The target is a DUF2524 domain-containing protein from Bacillaceae, and the sequence used here may be just one domain of it. Its binding site is mostly helical, with two stretches that mix hydrophobic, polar and charged side chains.

Target sequence: MATHKSMDECLGRCENTLEYAQQQYEESAKQEHYNTDGYTDALMRLEDSFNELTVMKNSANDQQRDELDRMKIRVQDLQHAMVVRRR

Starting binder, a 91-residue miniprotein: MLSEEEREFIRRRKRFLRSLLKLAALAADHVEERDDPEAERELDEIISNFWELKFNVEKGGVEEAEKYADIVEGAEDAEELMRRVEEEAEQ

Predicted structure:
Amino acid sequence: MATHKSMDECLGRCENTLEYAQQQYEESAKQEHYNTDGYTDALMRLEDSFNELTVMKNSANDQQRDELDRMKIRVQDLQHAMVVRRR
Amino acid sequence: MLSEEEREFIRRRKRFLRSLLKLAALAADHVEERDDPEAERELDEIISNFWELKFNVEKGGVEEAEKYADIVEGAEDAEELMRRVEEEAEQ
């Protein structure tokens, strides 16, 4: 069973990554000549978050796994939007 | 601590994501250089299918995805990429 502290820290890192990636996504929508460095970095950070959530599930109880799965869906959804929209 | 299998799976997912980003970049270059809406639609479909493969099949999906990642990594432009993807899909 994962500790409350380790769960809070993991989810907090994911929230920070989602916020960062959301900003990169919104910036790409505003600009015709988008700098791809931040966009690519955000996509890779989202992948790192997804993998971190997957690993955390190995030590999670049923309620913790549900919480991690919900976060994984949020991470996956934003990553998908950023991949599909990239041109 | 991560097992070797978990580390390898994560490495393969990251490689696949990098190839998907190259695919998106090749598609963007093609759209910018050519007025070819048919190719644009085909490239968008390939990107969507590639994304779905990443998340729909665990071990088998990663291995299958790596065949397409090899095509993307080796392709010099979107036209070559579309041709090779079509050839692989017909097998």

The binder's first helix began along the target stretch from L43 to N58, also reaching V83 and R86. Its second helix lay mainly against the target stretch from Q76 to R87. All structures and binding effects described here were computed, not measured. Each variant altered the binder and was compared with the working design, meaning the best one so far.

## Variant 1: L21I

The binder's L21, in the first helix, rested against target L43. Predicted binding improved greatly after L21I, and this became the working design.

Isoleucine kept that contact, while binder L17 picked up target Q79. Branching closer to the backbone may have helped the helix settle, though the contacts hardly explain so large a gain.

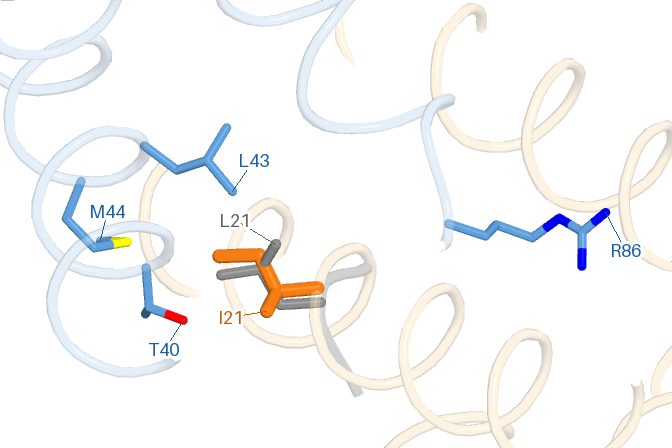
L21I near target T40, L43, M44 and R86, with the old side chain in gray, the new one in orange and target residues in blue. Only one of the repeated predictions is pictured each time, with dashes for its possible hydrogen bonds; the text goes by what most predictions agree on, which may be fewer bonds.

## Variant 2: K54M

In the second helix, binder K54 made a salt bridge to target E47 and a hydrogen bond to target Q79. With K54M, the binder was predicted to bind about as well as before, and the change was not kept.

Methionine only grazed both partners, and binder R13 lost its hydrogen bond to target N51. The lysine's charge was apparently dispensable.

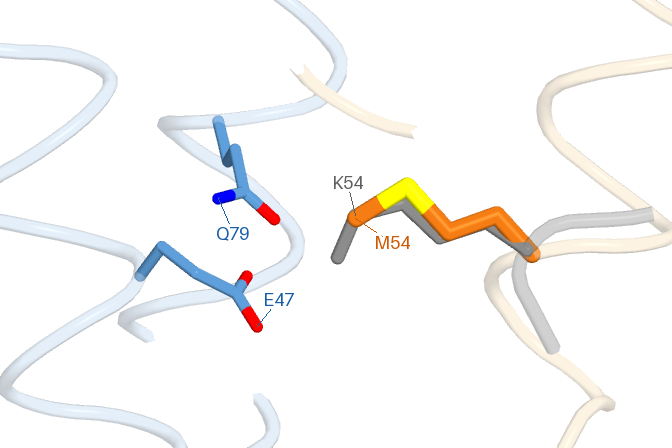
K54M beside target E47 and Q79.

## Variant 3: W51F and F55L

Binder W51 lay against target Q76, Q79 and H80, and binder F55 against Q76. The variant carrying W51F and F55L matched the working design in predicted binding and was set aside.

F51 held on to target Q79 and H80, L55 still met Q76, and binder F9 gained target T54. Smaller hydrophobic residues seemed able to cover this patch.

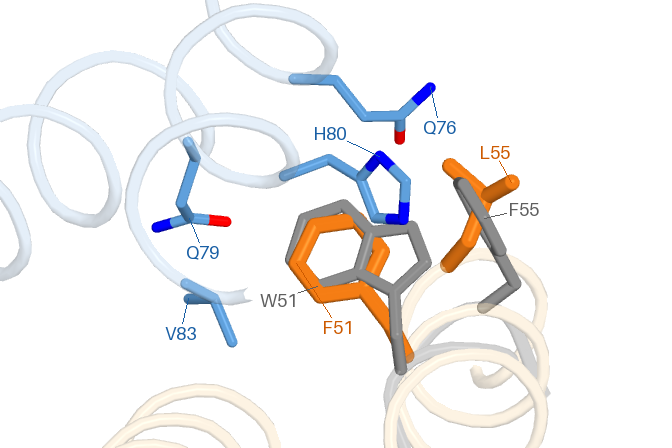
W51F and F55L with target Q76, Q79, H80 and V83.

## Variant 4: D44L

Binder D44, in the second helix, formed a salt bridge with target R86. When it came to D44L, modelled binding stayed where it was, as did the working design.

Leucine found no lasting partner, and the hydrogen bond from binder R13 to target N51 disappeared. The salt bridge probably contributed little, as is common when water competes for the charges.

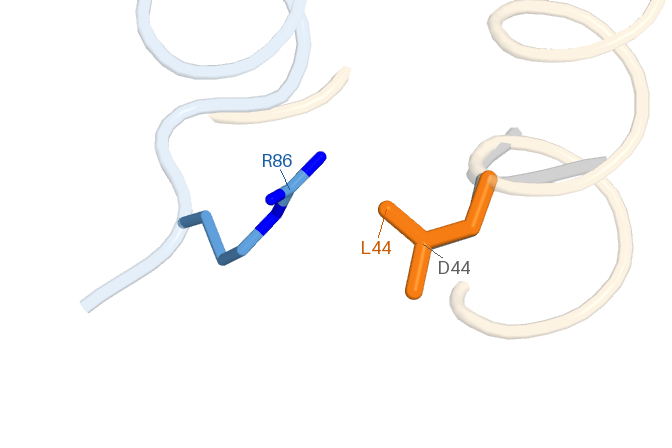
D44L next to target R86.

## Variant 5: L2F, R18Y and A24R

Binder L2, in the opening loop, touched target V55. In the first helix, R18 leaned on target M44, and A24 just brushed target V83 and R86. Together, L2F, R18Y and A24R gave parity in predicted affinity and were not kept.

F2 and Y18 retained the old partners. R24 hydrogen-bonded to target N35 and the backbone of Y34, M82, V83 and R85, and lay against Y39 and V83. Losses elsewhere, including binder I21's contact with target L43, may have offset these additions.

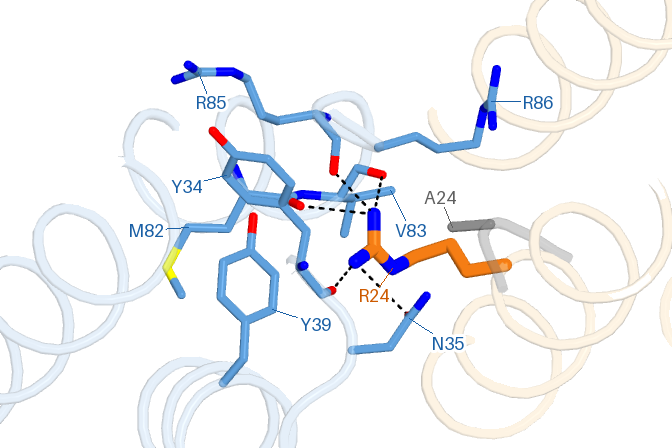
A24R among target Y34, N35, Y39, M82, V83, R85 and R86.

## Variant 6: I10V and L20N

In the first helix, binder I10 contacted target N51, and binder L20 contacted target V83. Predicted binding deteriorated sharply after I10V and L20N, so both were dropped.

V10 still reached target N51, but N20 scarcely met V83, and binder D44 lost its salt bridge. Placing a polar amide opposite a valine is a plausible cause, although neither change was tested alone.

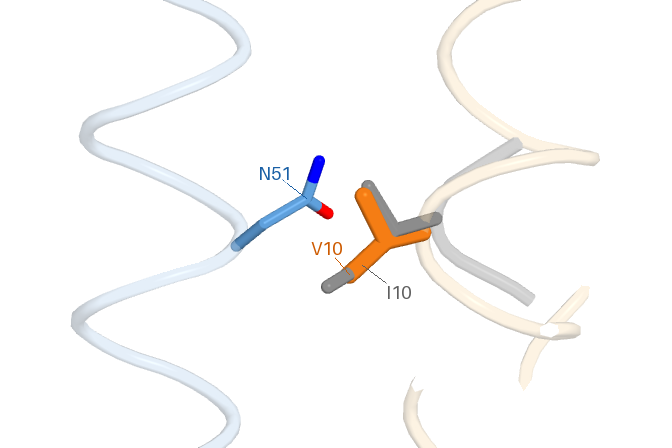
I10V beside target N51.

## Variant 7: W51L

Binder W51 covered target Q76, Q79 and H80. With W51L, the binder ended up with about the same predicted binding, and tryptophan stayed.

Leucine sat against target H80 and V83. Binder L17 gained target L43, and binder D44 traded its salt bridge for contact with target R87. An aromatic ring did not appear essential in this setting.

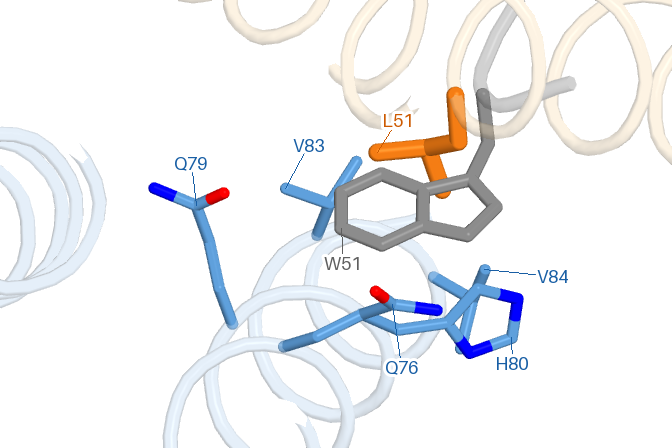
W51L with target Q76, Q79, H80, V83 and V84.

## Variant 8: F9K

Binder F9, early in the first helix, only skimmed target N51 and T54. The F9K variant underperformed the working design in predicted binding and was discarded.

Lysine made no lasting target contact, and binder R13 stopped nestling against target E47. The ring may have helped position that arginine, or the added positive charge may have disturbed it.

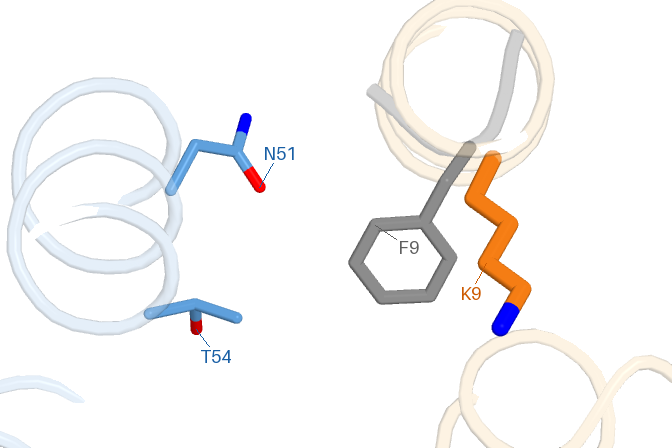
F9K near target N51 and T54.

## Variant 9: W51H

Binder W51 again started against target Q76, Q79 and H80. With W51H, modelled binding got worse, and the change was not adopted.

Histidine touched target Q76 and H80 but not Q79. Since leucine had been tolerated, the likelier problem was histidine's polarity rather than its smaller size.

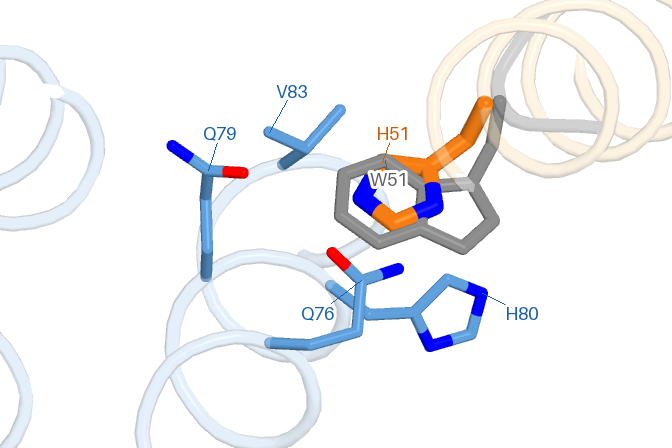
W51H with target Q76, Q79, H80 and V83.

## Variant 10: A27D, W51N and F55T

Binder A27, in the first helix, lay at the fringe of target R86, while W51 and F55 covered the target patch around Q76. A27D, W51N and F55T brought a large loss in predicted affinity and were dropped.

The binder could not be placed reliably, leaving no contacts to interpret. Replacing both aromatics with small polar residues may have removed too much hydrophobic surface, but A27D could also have contributed.

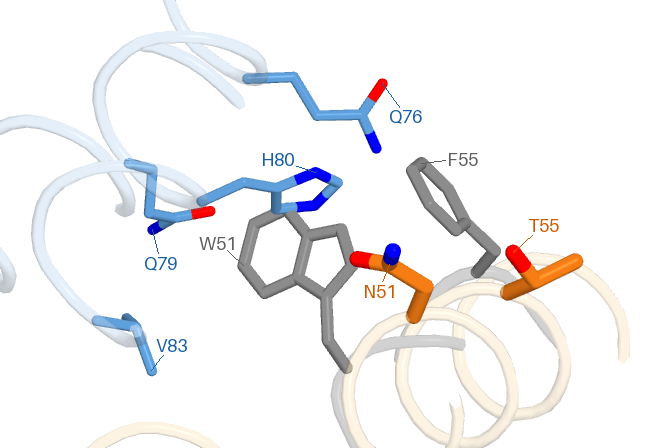
W51N and F55T with target Q76, Q79, H80 and V83.

## Variant 11: I47Y

Binder I47, in the second helix, sat against target V84. Predicted binding deteriorated greatly after I47Y, and isoleucine stayed.

Tyrosine reached target H80, V83 and V84, but binder D44 lost target R86 and binder W51 lost Q76. The bulky ring probably crowded the interface, so touching more of the target did not mean fitting it better.

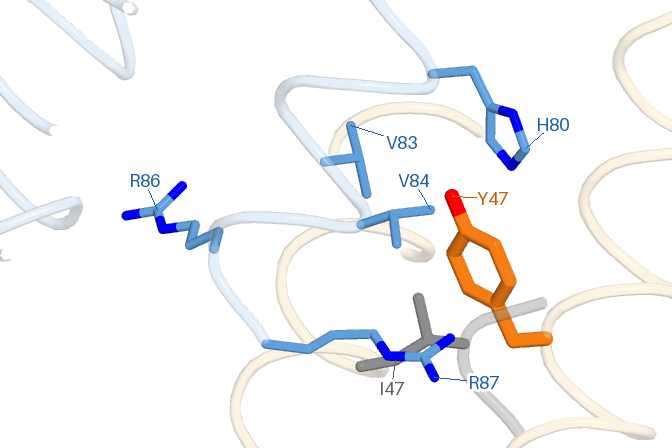
I47Y among target H80, V83, V84, R86 and R87.

## Variant 12: E6L, L20P and K54R

Binder E6 hydrogen-bonded to target N58, L20 touched target V83, and K54 linked target E47 and Q79. With E6L, L20P and K54R, the binder ended up far worse in predicted binding, and none was kept.

No trustworthy bound arrangement emerged. Proline is the natural suspect, since it interrupts backbone hydrogen bonding within a helix, but its effect was not isolated.

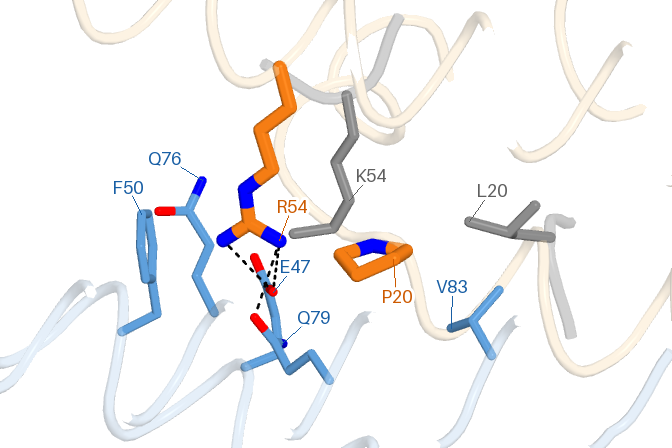
K54R and L20P with target E47, F50, Q76, Q79 and V83.

## Variant 13: R18M and K54Y

Binder R18 lay against target M44, and K54 bonded to target E47 and Q79. The variant carrying R18M and K54Y outperformed the working design in predicted binding and replaced it.

M18 kept the contact with target M44, and Y54 hydrogen-bonded to both E47 and Q79, although binder W51 lost target Q76. Tyrosine may have offered a more rigid link between the target's helices than lysine, but the gain belongs to the pair of changes.

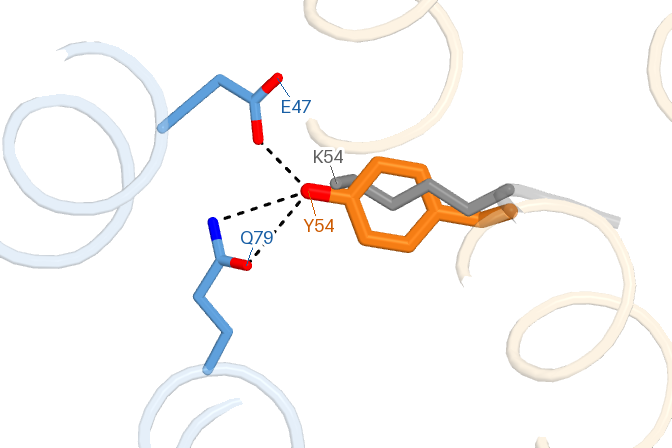
K54Y beside target E47 and Q79.

## Variant 14: M18F, A24Y and E40W

Binder M18 touched target M44 and A24 touched target V83, while E40, in the second helix, had no stable partner. With M18F, A24Y and E40W, modelled binding got worse, and the variant was set aside.

F18 kept target M44, Y24 met V83 and V84, and W40 reached R87. However, binder L17 lost target M44, I21 lost L43, and W51 lost Q79. The added bulk may have displaced the central contacts.

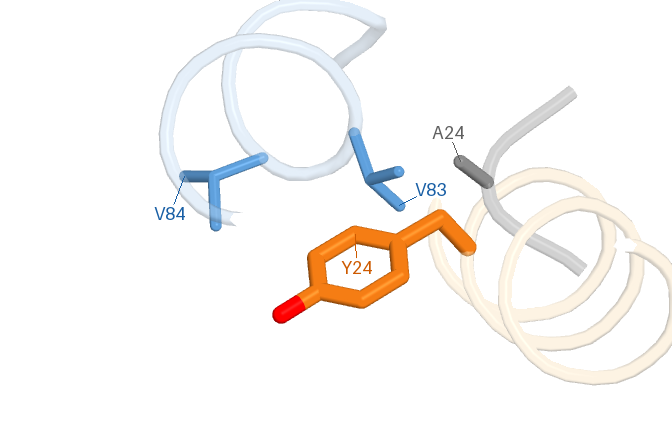
A24Y against target V83 and V84.

## Variant 15: W51F

Binder W51 now rested on target Q79 and H80. W51F alone gave a loss in predicted affinity and was not kept.

Phenylalanine contacted target H80, V83 and V84, leaving Q79. The same change had been tolerated alongside F55L in variant 3, so its effect may depend on neighbors such as binder residues 54 and 55.

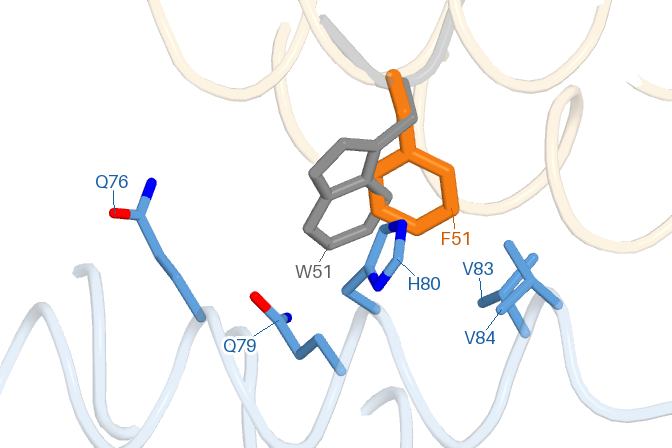
W51F with target Q76, Q79, H80, V83 and V84.

## Variant 16: R13S, M18V and W51H

Binder R13 lay along target E47 and F50, forming a salt bridge with E47. M18 touched target M44, and W51 touched target Q79 and H80. Predicted binding deteriorated steeply after R13S, M18V and W51H, and all were discarded.

The modelled binder had no dependable position. Histidine had already been unfavorable alone, and shortening the other side chains probably weakened the first helix's hold as well.

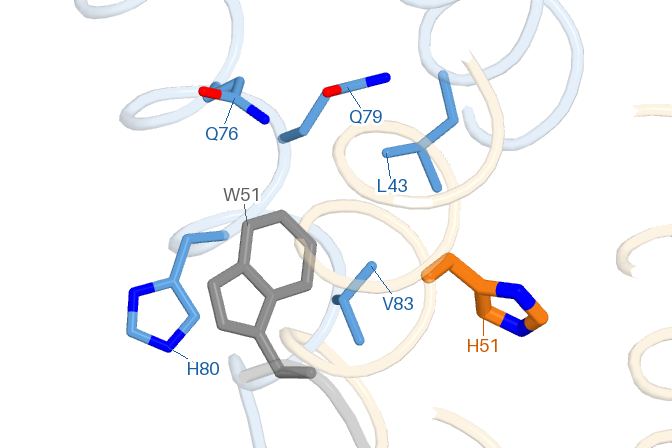
W51H near target L43, Q76, Q79, H80 and V83, with the variant laid onto the earlier design's pose.

## Variant 17: E6R, R13Q and E58Y

Binder E6 hydrogen-bonded to target N58, R13 engaged target E47 and F50, and E58 made a salt bridge with target K72. With E6R, R13Q and E58Y, the binder was predicted to bind much worse, so the working design stood.

Again, its placement was uncertain. Both variants that replaced binder R13 ended this way, suggesting that the arginine matters, though each carried other changes.

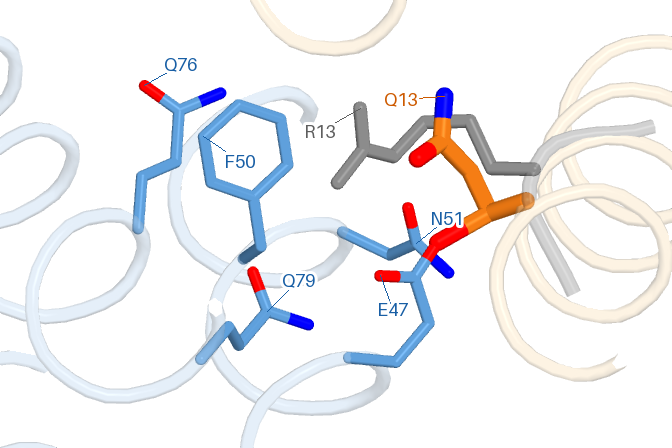
R13Q with target E47, F50, N51, Q76 and Q79.

## Variant 18: M18R, A25L and S48Q

Binder M18 touched target M44, while A25 in the first helix and S48 in the second had no consistent target contact. The variant carrying M18R, A25L and S48Q outperformed the working design in predicted binding and took its place.

L25 reached target Y34 and Y39, the restored R18 kept M44, and Q48 remained unengaged. Binder I21 gained target T40 and M44, while binder E58 lost its salt bridge. Leucine meeting the tyrosine rings is an appealing explanation, though it was never tested separately.

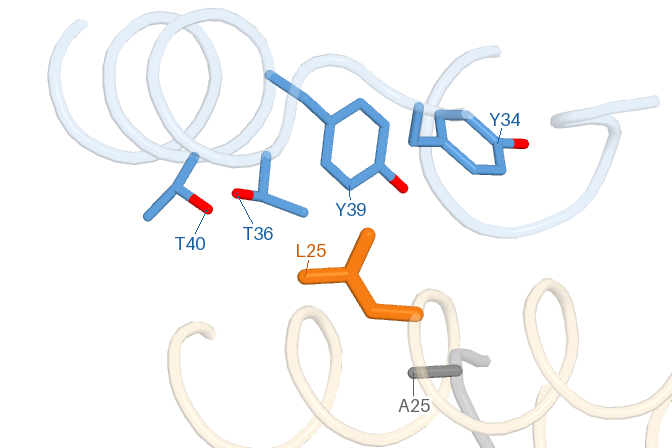
A25L near target Y34, T36, Y39 and T40.

## Variant 19: K14L, A28W and I47M

Binder K14 lay against target M44 and formed a salt bridge with D48. Binder A28 touched target Y34, and I47 touched target V83 and V84. With K14L, A28W and I47M, modelled binding got far worse, and none was kept.

L14 kept target M44 but could not pair with D48, W28 merely grazed V84 and R86, and M47 retained both valines. Binder I21 lost target M44, and binder E32 lost target H33. The missing charge or the oversized tryptophan could each be responsible.

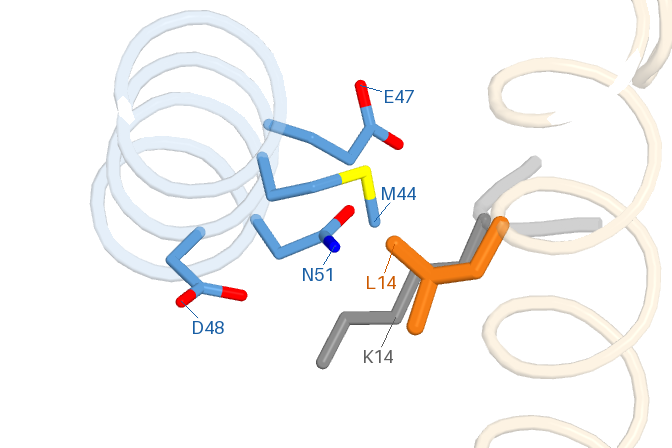
K14L with target M44, E47, D48 and N51.

## The resulting design

The best design was variant 18, which carried L21I, A25L, S48Q and K54Y, with position 18 back at arginine. It was predicted to bind far better than the start, with a confidently modelled interface.

Final sequence: MLSEEEREFIRRRKRFLRSLIKLALLAADHVEERDDPEAERELDEIIQNFWELYFNVEKGGVEEAEKYADIVEGAEDAEELMRRVEEEAEQ

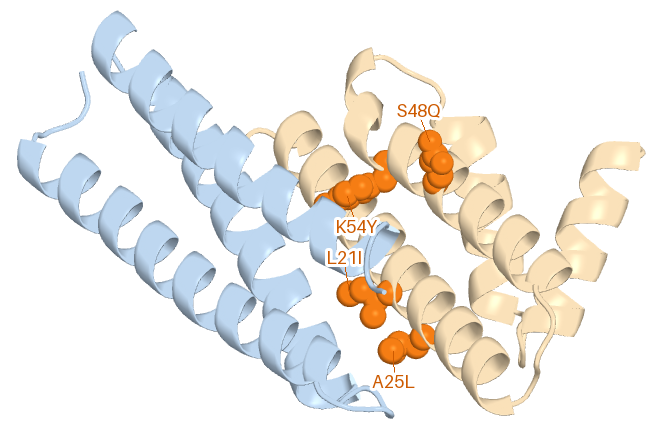
The final complex, with the target in pale blue, the binder in pale orange and side chains that differ from the start as orange spheres.

## What this target wants

The predictions favor an aliphatic face along the binder's first helix. The clearest preference is isoleucine at 21, against target Y39, T40, L43 and M44. Around it, binder L17 meets target M44, L20 meets V83 and, with less certain benefit, L25 meets Y34 and Y39.

On the second helix, they favor a compact hydrophobic residue at 47 against target V83 and V84. Position 51 suits a hydrophobic side chain, most dependably tryptophan, over target Q79 and H80, with binder F55 covering Q76. Tyrosine at 54, linking target E47 and Q79, arrived in an improving pair.

The predictions also support keeping binder F9 and, more tentatively, R13 and K14 opposite target E47 and D48. The salt bridges from binder D44 and the original K54 appeared dispensable. They disfavor tyrosine at 47, polar residues at 51 and, on evidence from combined changes, asparagine or proline at 20 and added bulk that displaces the central contacts.